# Tuning a minibinder against a Magnetococcales Hpt domain

The target was an Hpt domain-containing protein from Magnetococcales, and the sequence used may be just one domain of it. Hpt domains typically relay phosphoryl groups in bacterial signalling.

Target sequence: MTEEADTLQVHIDQELAEIIPSYLENRHKDILRLTDLLAKRDFETMRVLGHRMKGSGAGYGLEEVSHIGAAMEQAARNQQPEILSTLIQDLVRYLERLEIVYT

The starting design was a 72-residue minibinder: KSKFDFKAQFDDLVEGVKSDNPEIREIALDDLKNFYQRAKKIGSKELIEEIEEFLENDPDIGKLLKELLEKQ

The predicted pose of the binder on its target:
Amino acid sequence: MTEEADTLQVHIDQELAEIIPSYLENRHKDILRLTDLLAKRDFETMRVLGHRMKGSGAGYGLEEVSHIGAAMEQAARNQQPEILSTLIQDLVRYLERLEIVYT
Amino acid sequence: KSKFDFKAQFDDLVEGVKSDNPEIREIALDDLKNFYQRAKKIGSKELIEEIEEFLENDPDIGKLLKELLEKQ
């Protein structure tokens, strides 16, 4: 379980060091946007953002972003607001725990 | 995972930069910038050429991306 440690070390290719902060900033914006979309019950827009996270996270070495994105896309497609709320919280906690080690 | 699905991600980003939702467009443009930078560092020549062809064929998006890259 990812919550058993204070931080989660993720090893990312040094070649990506200049772009990871911007990628993560966009995920923080997504958290705010997803929270608003859920309140509006705009599941289709949530599905689009989930699909994008699913497709991008692993490419930056952030596998959990892809896993949360896939689950979010599915939950949005099925219009499951309680699951979506939990997934937004999972993303918040993942980003809070992240400690990136460039190698 | 050592193999990336660059094509699927690129297609998603192209859709995003053309979205009617201005917030989706803004995030997609920033993500496309990151994607292009990643492609130039660890992607294939074929992928880089595909991205550059898209930017050349969509001069409004191409200009916006060049401006974002120059702000760094």

The site lay on the target's helices, mixing nonpolar residues such as L16, I19, V48 and Y60 with charged ones such as R27, R33 and R52. The binder faced it mainly with its second helix, helped by its first helix and the preceding loop.

Every structure and binding effect here is a model prediction, not an experimental finding. A script chose the substitutions, applying each set to the best design so far, the current lead.

## Trial 1: F4->L, E26->Y and Q37->I

Binder F4 lay against target A58 and G59, binder Q37 touched target I19, and binder E26 had no steady partner. The predicted effect of replacing them was essentially nothing, so the starting design stayed.

L4 kept target G59, Y26 hydrogen-bonded to target K29, and I37 reached target E18 and I19. Losses elsewhere, including binder F35's backbone hydrogen bond to target Y60, may have offset the gains.

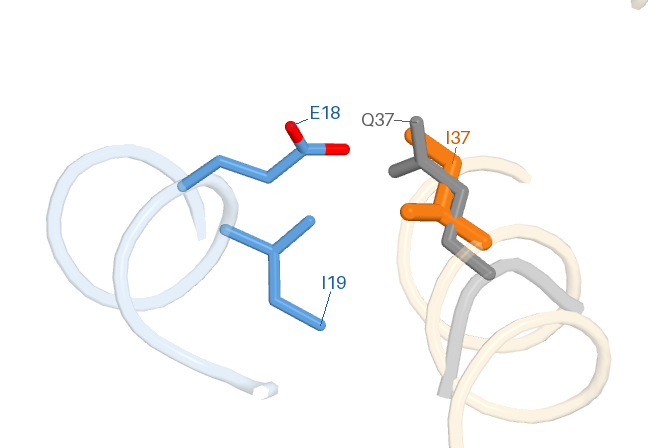
Q37->I beside target E18 and I19, with the old side chain gray, the new one orange and target residues blue. Only one of the repeated predictions is pictured each time, with dashes for its possible hydrogen bonds; the text follows the consensus of the predictions, so the two can differ.

## Trial 2: I27->A and N34->P

In the second helix, binder I27 rested on target R33, while binder N34 hydrogen-bonded to target S22 and touched Y60. Following these substitutions, the binder was predicted to bind more strongly, and it became the current lead.

A27 still touched target R33. P34 settled against target Y23 and Y60, with a backbone hydrogen bond to the latter, and binder D12 traded target H51 for a salt bridge with R52. Proline's ring plausibly suits the tyrosines, though neither substitution was tested alone.

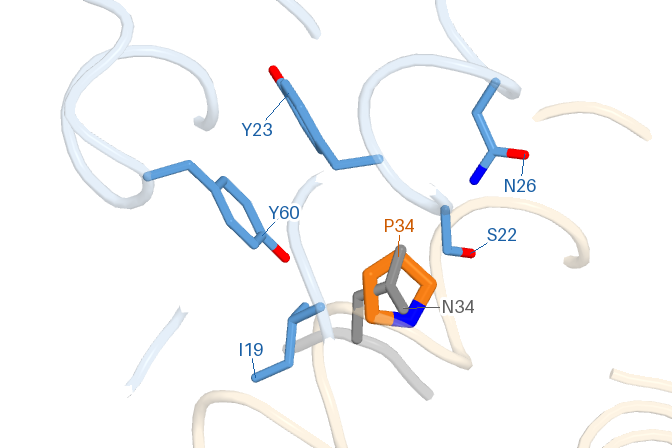
N34->P among target I19, S22, Y23, N26 and Y60.

## Trial 3: D31->E

Binder D31 hydrogen-bonded to target N26 and formed a salt bridge with R27, close to the target's like-charged D30. Lengthening it was computed to have no real effect, and it was not kept.

E31 preserved both bonds and added contact with target Y23. Either acid apparently served.

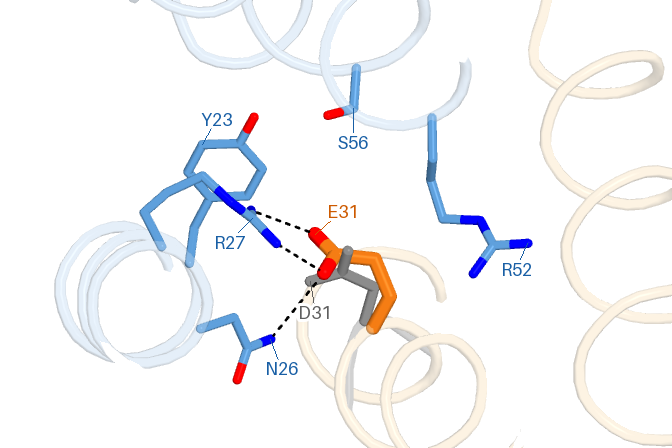
D31->E with target Y23, N26, R27, R52 and S56.

## Trial 4: K3->G, Q9->H and I24->L

Binder K3, in the loop, had no steady contact. Binder Q9 touched target G55 and S56, hydrogen-bonding to the G55 backbone, and binder I24 sat on target T45 and V48. Expected binding for this variant was on par with the current lead, which stayed.

H9 kept only target S56, while L24 added target L49 and a backbone hydrogen bond to R52. Binder D12 switched from target R52 back to H51, perhaps cancelling any gain.

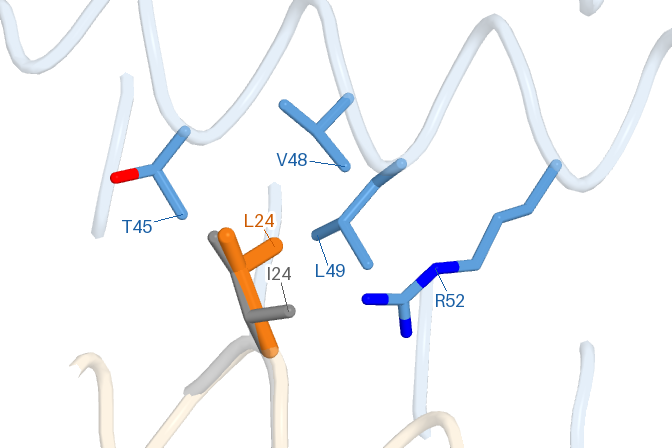
I24->L against target T45, V48, L49 and R52.

## Trial 5: E23->V, R38->L and K41->L

Binder E23 sat near the target's like-charged D36. Binder R38 lay across target L16, G59 and Y60, hydrogen-bonding to the G59 backbone, and binder K41 touched target I19 and salt-bridged E18. Adding these substitutions tightened predicted binding, giving a new current lead.

V23 nestled against target R33 and T45, L38 kept arginine's packing partners, and L41 rested on target I19. Relieving repulsion and covering nonpolar surface with leucines probably outweighed the lost polar bonds, although the individual shares are unknown.

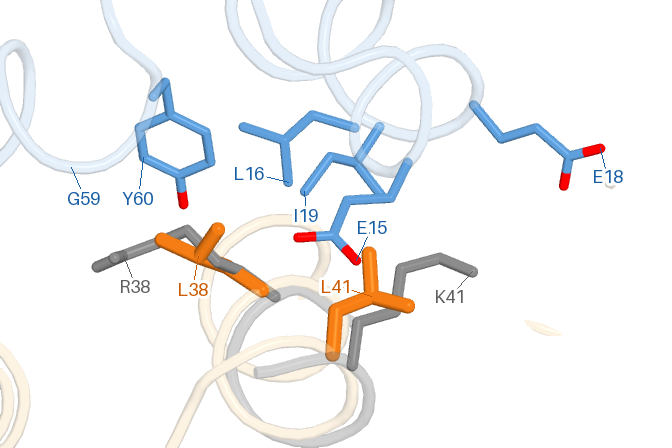
R38->L and K41->L beside target E15, L16, E18, I19, G59 and Y60.

## Trial 6: D30->Y

Binder D30 formed salt bridges with target K29 and R33 and a backbone hydrogen bond with N26. The tyrosine variant improved predicted binding and took over as the current lead.

Y30 retained only the backbone bond, so the contacts don't explain the gain. Possibly the exposed salt bridges were worth little, or removing an acid near the target's own D30 helped.

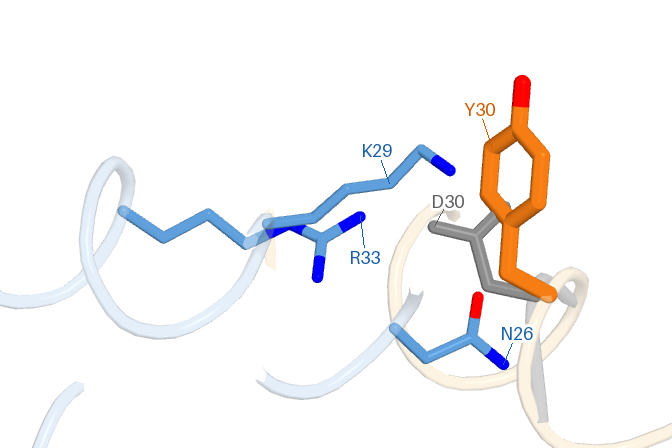
D30->Y near target N26, K29 and R33.

## Trial 7: A28->K and Q37->W

Binder A28 only grazed target R52, and binder Q37 leaned on target I19. With both enlarged, the binder was predicted to bind far more weakly, and the pair was dropped.

K28 pressed against target R52, putting positive charges together. W37 touched target E18 and I19, as isoleucine had without apparent harm in trial 1. Repulsion or tryptophan's bulk could have been responsible.

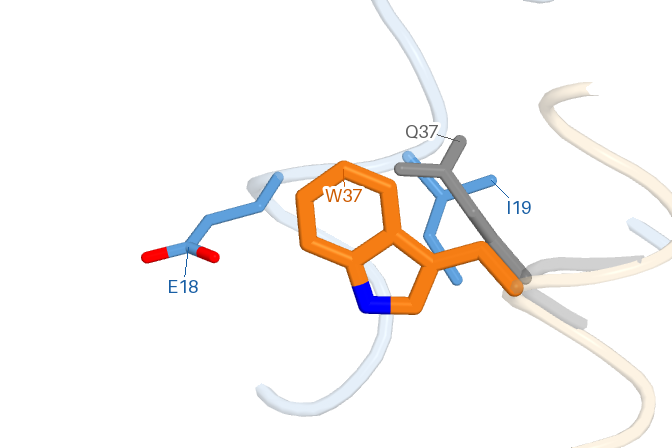
Q37->W next to target E18 and I19.

## Trial 8: Y30->F and F35->M

Both binder residues made backbone hydrogen bonds, Y30 to target N26 and F35 to target Y60. The computed effect of substituting them was unfavorable, so both were retained.

Those bonds survived, while binder L38 slipped off target L16. The cause was unclear: the tyrosine hydroxyl may matter, or F35's ring may help position the helix.

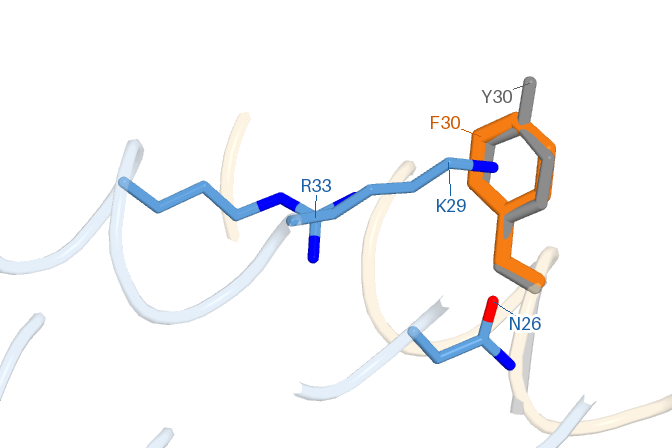
Y30->F near target N26, K29 and R33.

## Trial 9: F4->M, Q9->H and L29->I

Binder F4 covered target S56 and G59, binder Q9 touched target S56, and binder L29 had no steady partner. Expected binding came out level with the current lead, and nothing was carried forward.

M4 extended to target Y60 and H9 to target R52, while I29 stayed uninvolved. Binder L38 lost target L16 here too, suggesting that this loss alone did not explain trial 8.

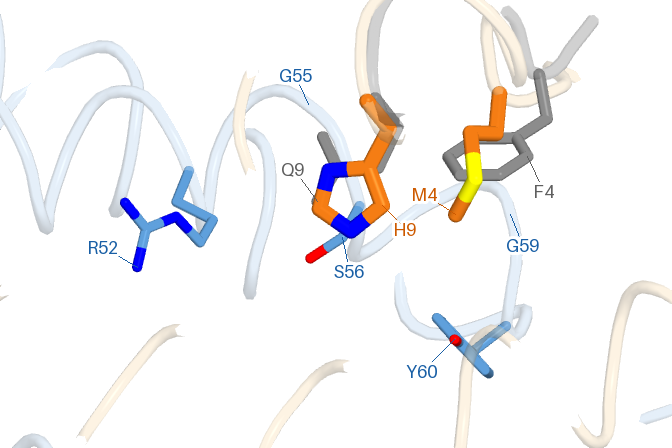
F4->M and Q9->H with target R52, G55, S56, G59 and Y60.

## Trial 10: Q9->H, I24->T and P34->I

Binder Q9 met target S56, binder I24 met target T45 and V48, and binder P34 met target Y23 and Y60. These substitutions made no appreciable difference to modelled binding and were set aside.

H9 kept target S56, but T24 only brushed its neighbors. I34 lost the backbone bond yet spread across target I19, S22, Y23 and Y60, suggesting that nonpolar packing there need not come from proline.

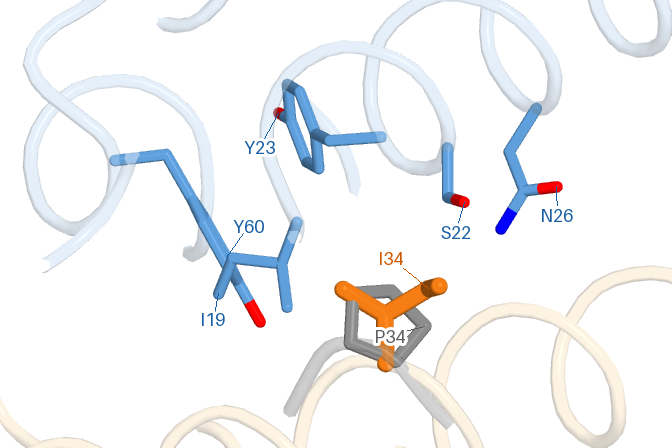
P34->I among target I19, S22, Y23, N26 and Y60.

## Trial 11: I24->K, K33->Y and L38->R

Binder I24 sat on target T45 and V48, binder K33 skimmed target S22, and binder L38 lay on target L16 and Y60. The combination reduced predicted binding and was discarded.

K24 kept isoleucine's partners, Y33 leaned on target S22, and R38 regained its hydrogen bond to the target's G59 backbone. Putting charges on largely nonpolar patches was a likely cost, consistent with trial 5.

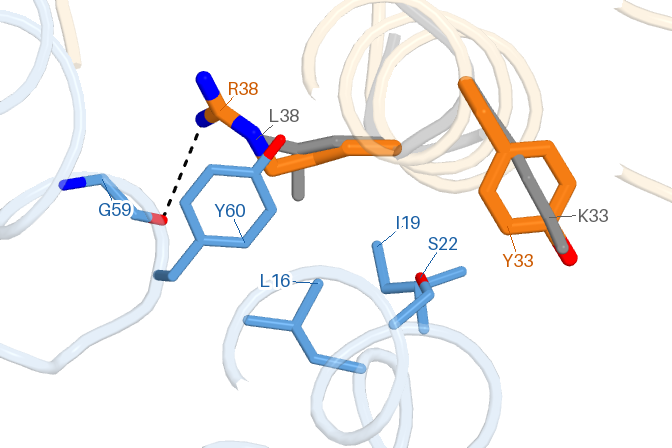
L38->R and K33->Y beside target L16, I19, S22, G59 and Y60.

## Trial 12: I24->L

This substitution now came alone, replacing the isoleucine that touched target T45 and V48. The binder was predicted to bind about as strongly as before, so I24 remained.

L24 added target L49 and R52, including a backbone hydrogen bond to the arginine, but binder D12 lost its salt bridge with that same residue. It looked like an even exchange.

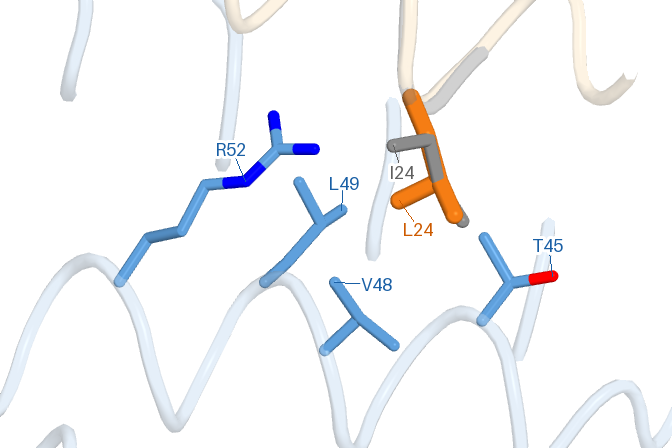
I24->L against target T45, V48, L49 and R52.

## Trial 13: F4->R, L41->Y and I42->T

Binder F4 covered target S56 and G59, binder L41 touched target I19, and binder I42 just reached target E15. The set was computed to be unfavorable and was not adopted.

R4 made only glancing contact with target G59, and T42 had no steady partner. Y41 left target I19 for E15 and L16, hydrogen-bonding to target D13. Losing nonpolar packing at binder position 4 or 41 may have hurt.

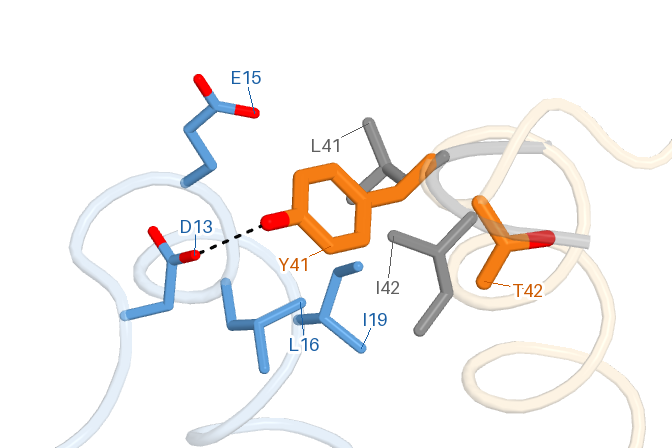
L41->Y and I42->T with target D13, E15, L16 and I19.

## Trial 14: A27->F, Y30->D and L38->F

Binder A27 touched target R33, binder Y30 made its backbone bond to target N26, and binder L38 lay on target L16 and Y60. Expected binding for this variant was far weaker than that of the current lead, which stayed.

F27 wedged among target R27, D30, L49 and R52, F38 added target G59, and binder P34 lost its packing against target Y60. The larger rings may have shifted the helix. Binder D30 recovered its salt bridges, but this reversed trial 6's predicted gain.

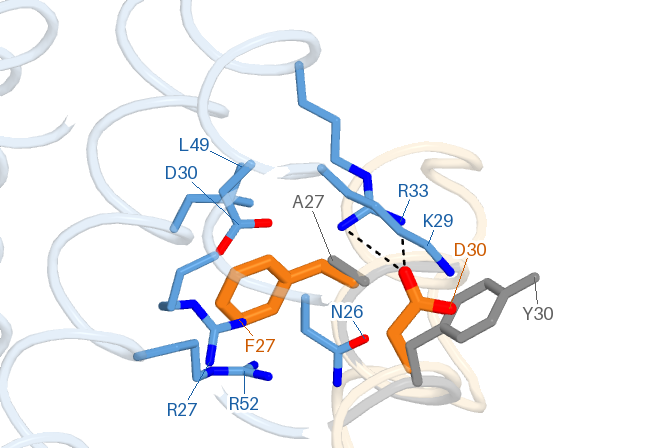
A27->F and Y30->D with target N26, R27, K29, D30, R33, L49 and R52.

## Trial 15: I42->T

Binder I42 had only marginal contact with target E15. Threonine left modelled binding about the same and was not kept.

T42 was equally peripheral, which pointed to the other substitutions as the likelier problem in trial 13.

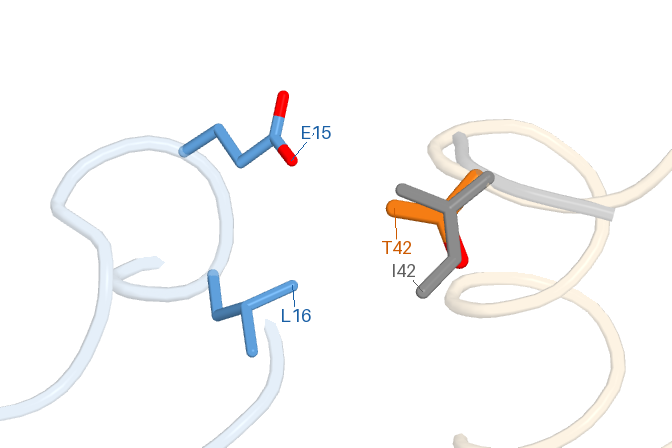
I42->T near target E15 and L16.

## Trial 16: D5->N and E26->Q

Binder D5, in the loop, had no steady partner, while binder E26 salt-bridged target R33. Swapping both acids for amides did essentially nothing to predicted binding, and the current lead held.

N5 remained uninvolved, and Q26 hydrogen-bonded to target R33. A neutral polar partner seemed sufficient for that arginine.

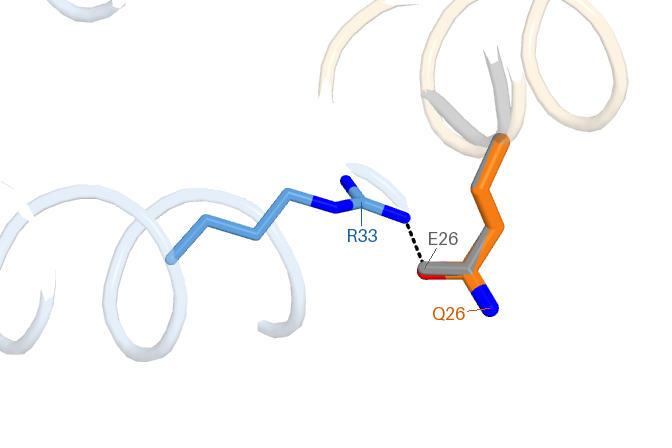
E26->Q facing target R33.

## Trial 17: K3->G and I24->L

Binder K3 lacked a steady contact, and binder I24 rested on target T45 and V48. Following these substitutions, predicted binding was much as before, so neither was retained.

G3 found no partner. L24 again reached target L49 and bonded to R52 through the backbone while binder D12 moved to target H51, apparently the same even trade.

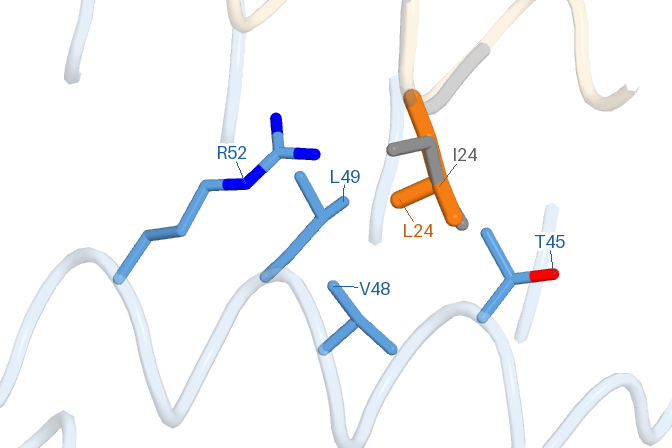
I24->L against target T45, V48, L49 and R52.

## Trial 18: I24->L and E26->Q

Binder I24 touched target T45 and V48, and binder E26 paired with target R33. The computed effect of changing both was negligible, leaving the current lead in place.

L24 added target L49 and R52, and Q26 hydrogen-bonded to target R33. Each behaved as it had earlier, with no sign of cooperation.

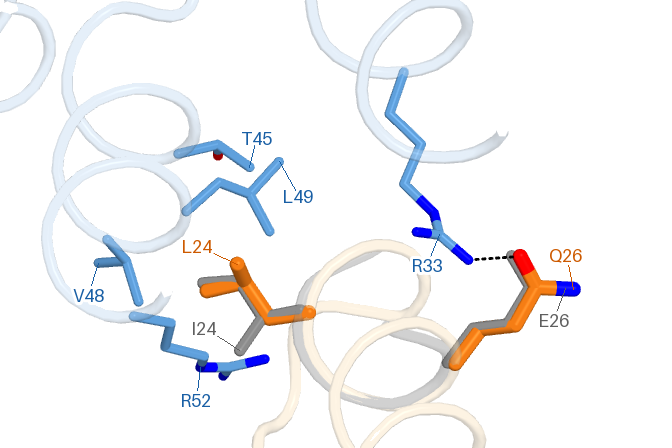
I24->L and E26->Q with target R33, T45, V48, L49 and R52.

## Trial 19: D5->N and Q9->H

Binder D5 had no steady contact, and binder Q9 touched target S56. Adding these substitutions left expected binding little different, and they were not carried forward.

N5 stayed out of the interface, while H9 touched target R52 as well as S56. As in the other histidine variants, no benefit emerged.

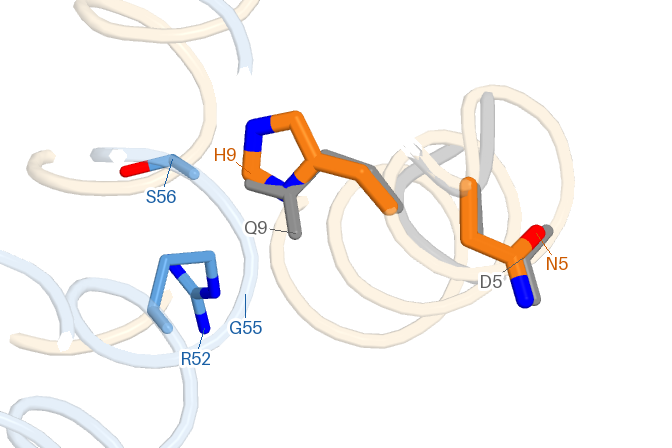
Q9->H and D5->N near target R52, G55 and S56.

## The final design

The best design overall came from trial 6 and carried E23->V, I27->A, D30->Y, N34->P, R38->L and K41->L. Its predicted binding was far better than the starting design's, with a confidently modelled interface.

Final sequence: KSKFDFKAQFDDLVEGVKSDNPVIREAALYDLKPFYQLAKLIGSKELIEEIEEFLENDPDIGKLLKELLEKQ

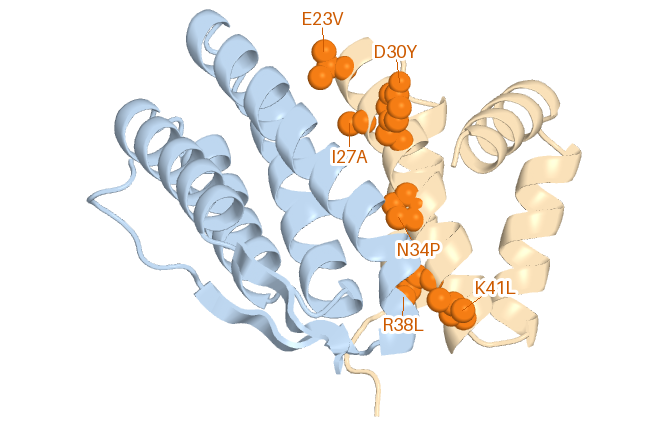
The final complex, with the target pale blue, the binder pale orange and side chains that differ from the start as orange spheres.

## What this target wants

The predictions favored a second helix with compact nonpolar side chains: proline or isoleucine at binder position 34 against target Y23 and Y60, leucines at 38 and 41 over target L16 and I19, and valine at 23 with isoleucine or leucine at 24 around target T45. Alanine suited binder position 27, and phenylalanine or methionine suited position 4, beside target G59. Most of these preferences came from combined substitutions.

The clearest single preference was tyrosine over aspartate at binder position 30. Polar contacts came from an acid at binder 31 facing target N26 and R27, glutamate or glutamine at binder 26 facing target R33, and binder D12 facing target R52 or H51.

The predictions argued, tentatively, against charges at binder positions 4, 24 and 38, lysine at 28 beside target R52, large rings at 27, 37, 38 and 41, and changing binder Y30 and F35 together. They favored a close, chemically matched fit over simply adding contacts.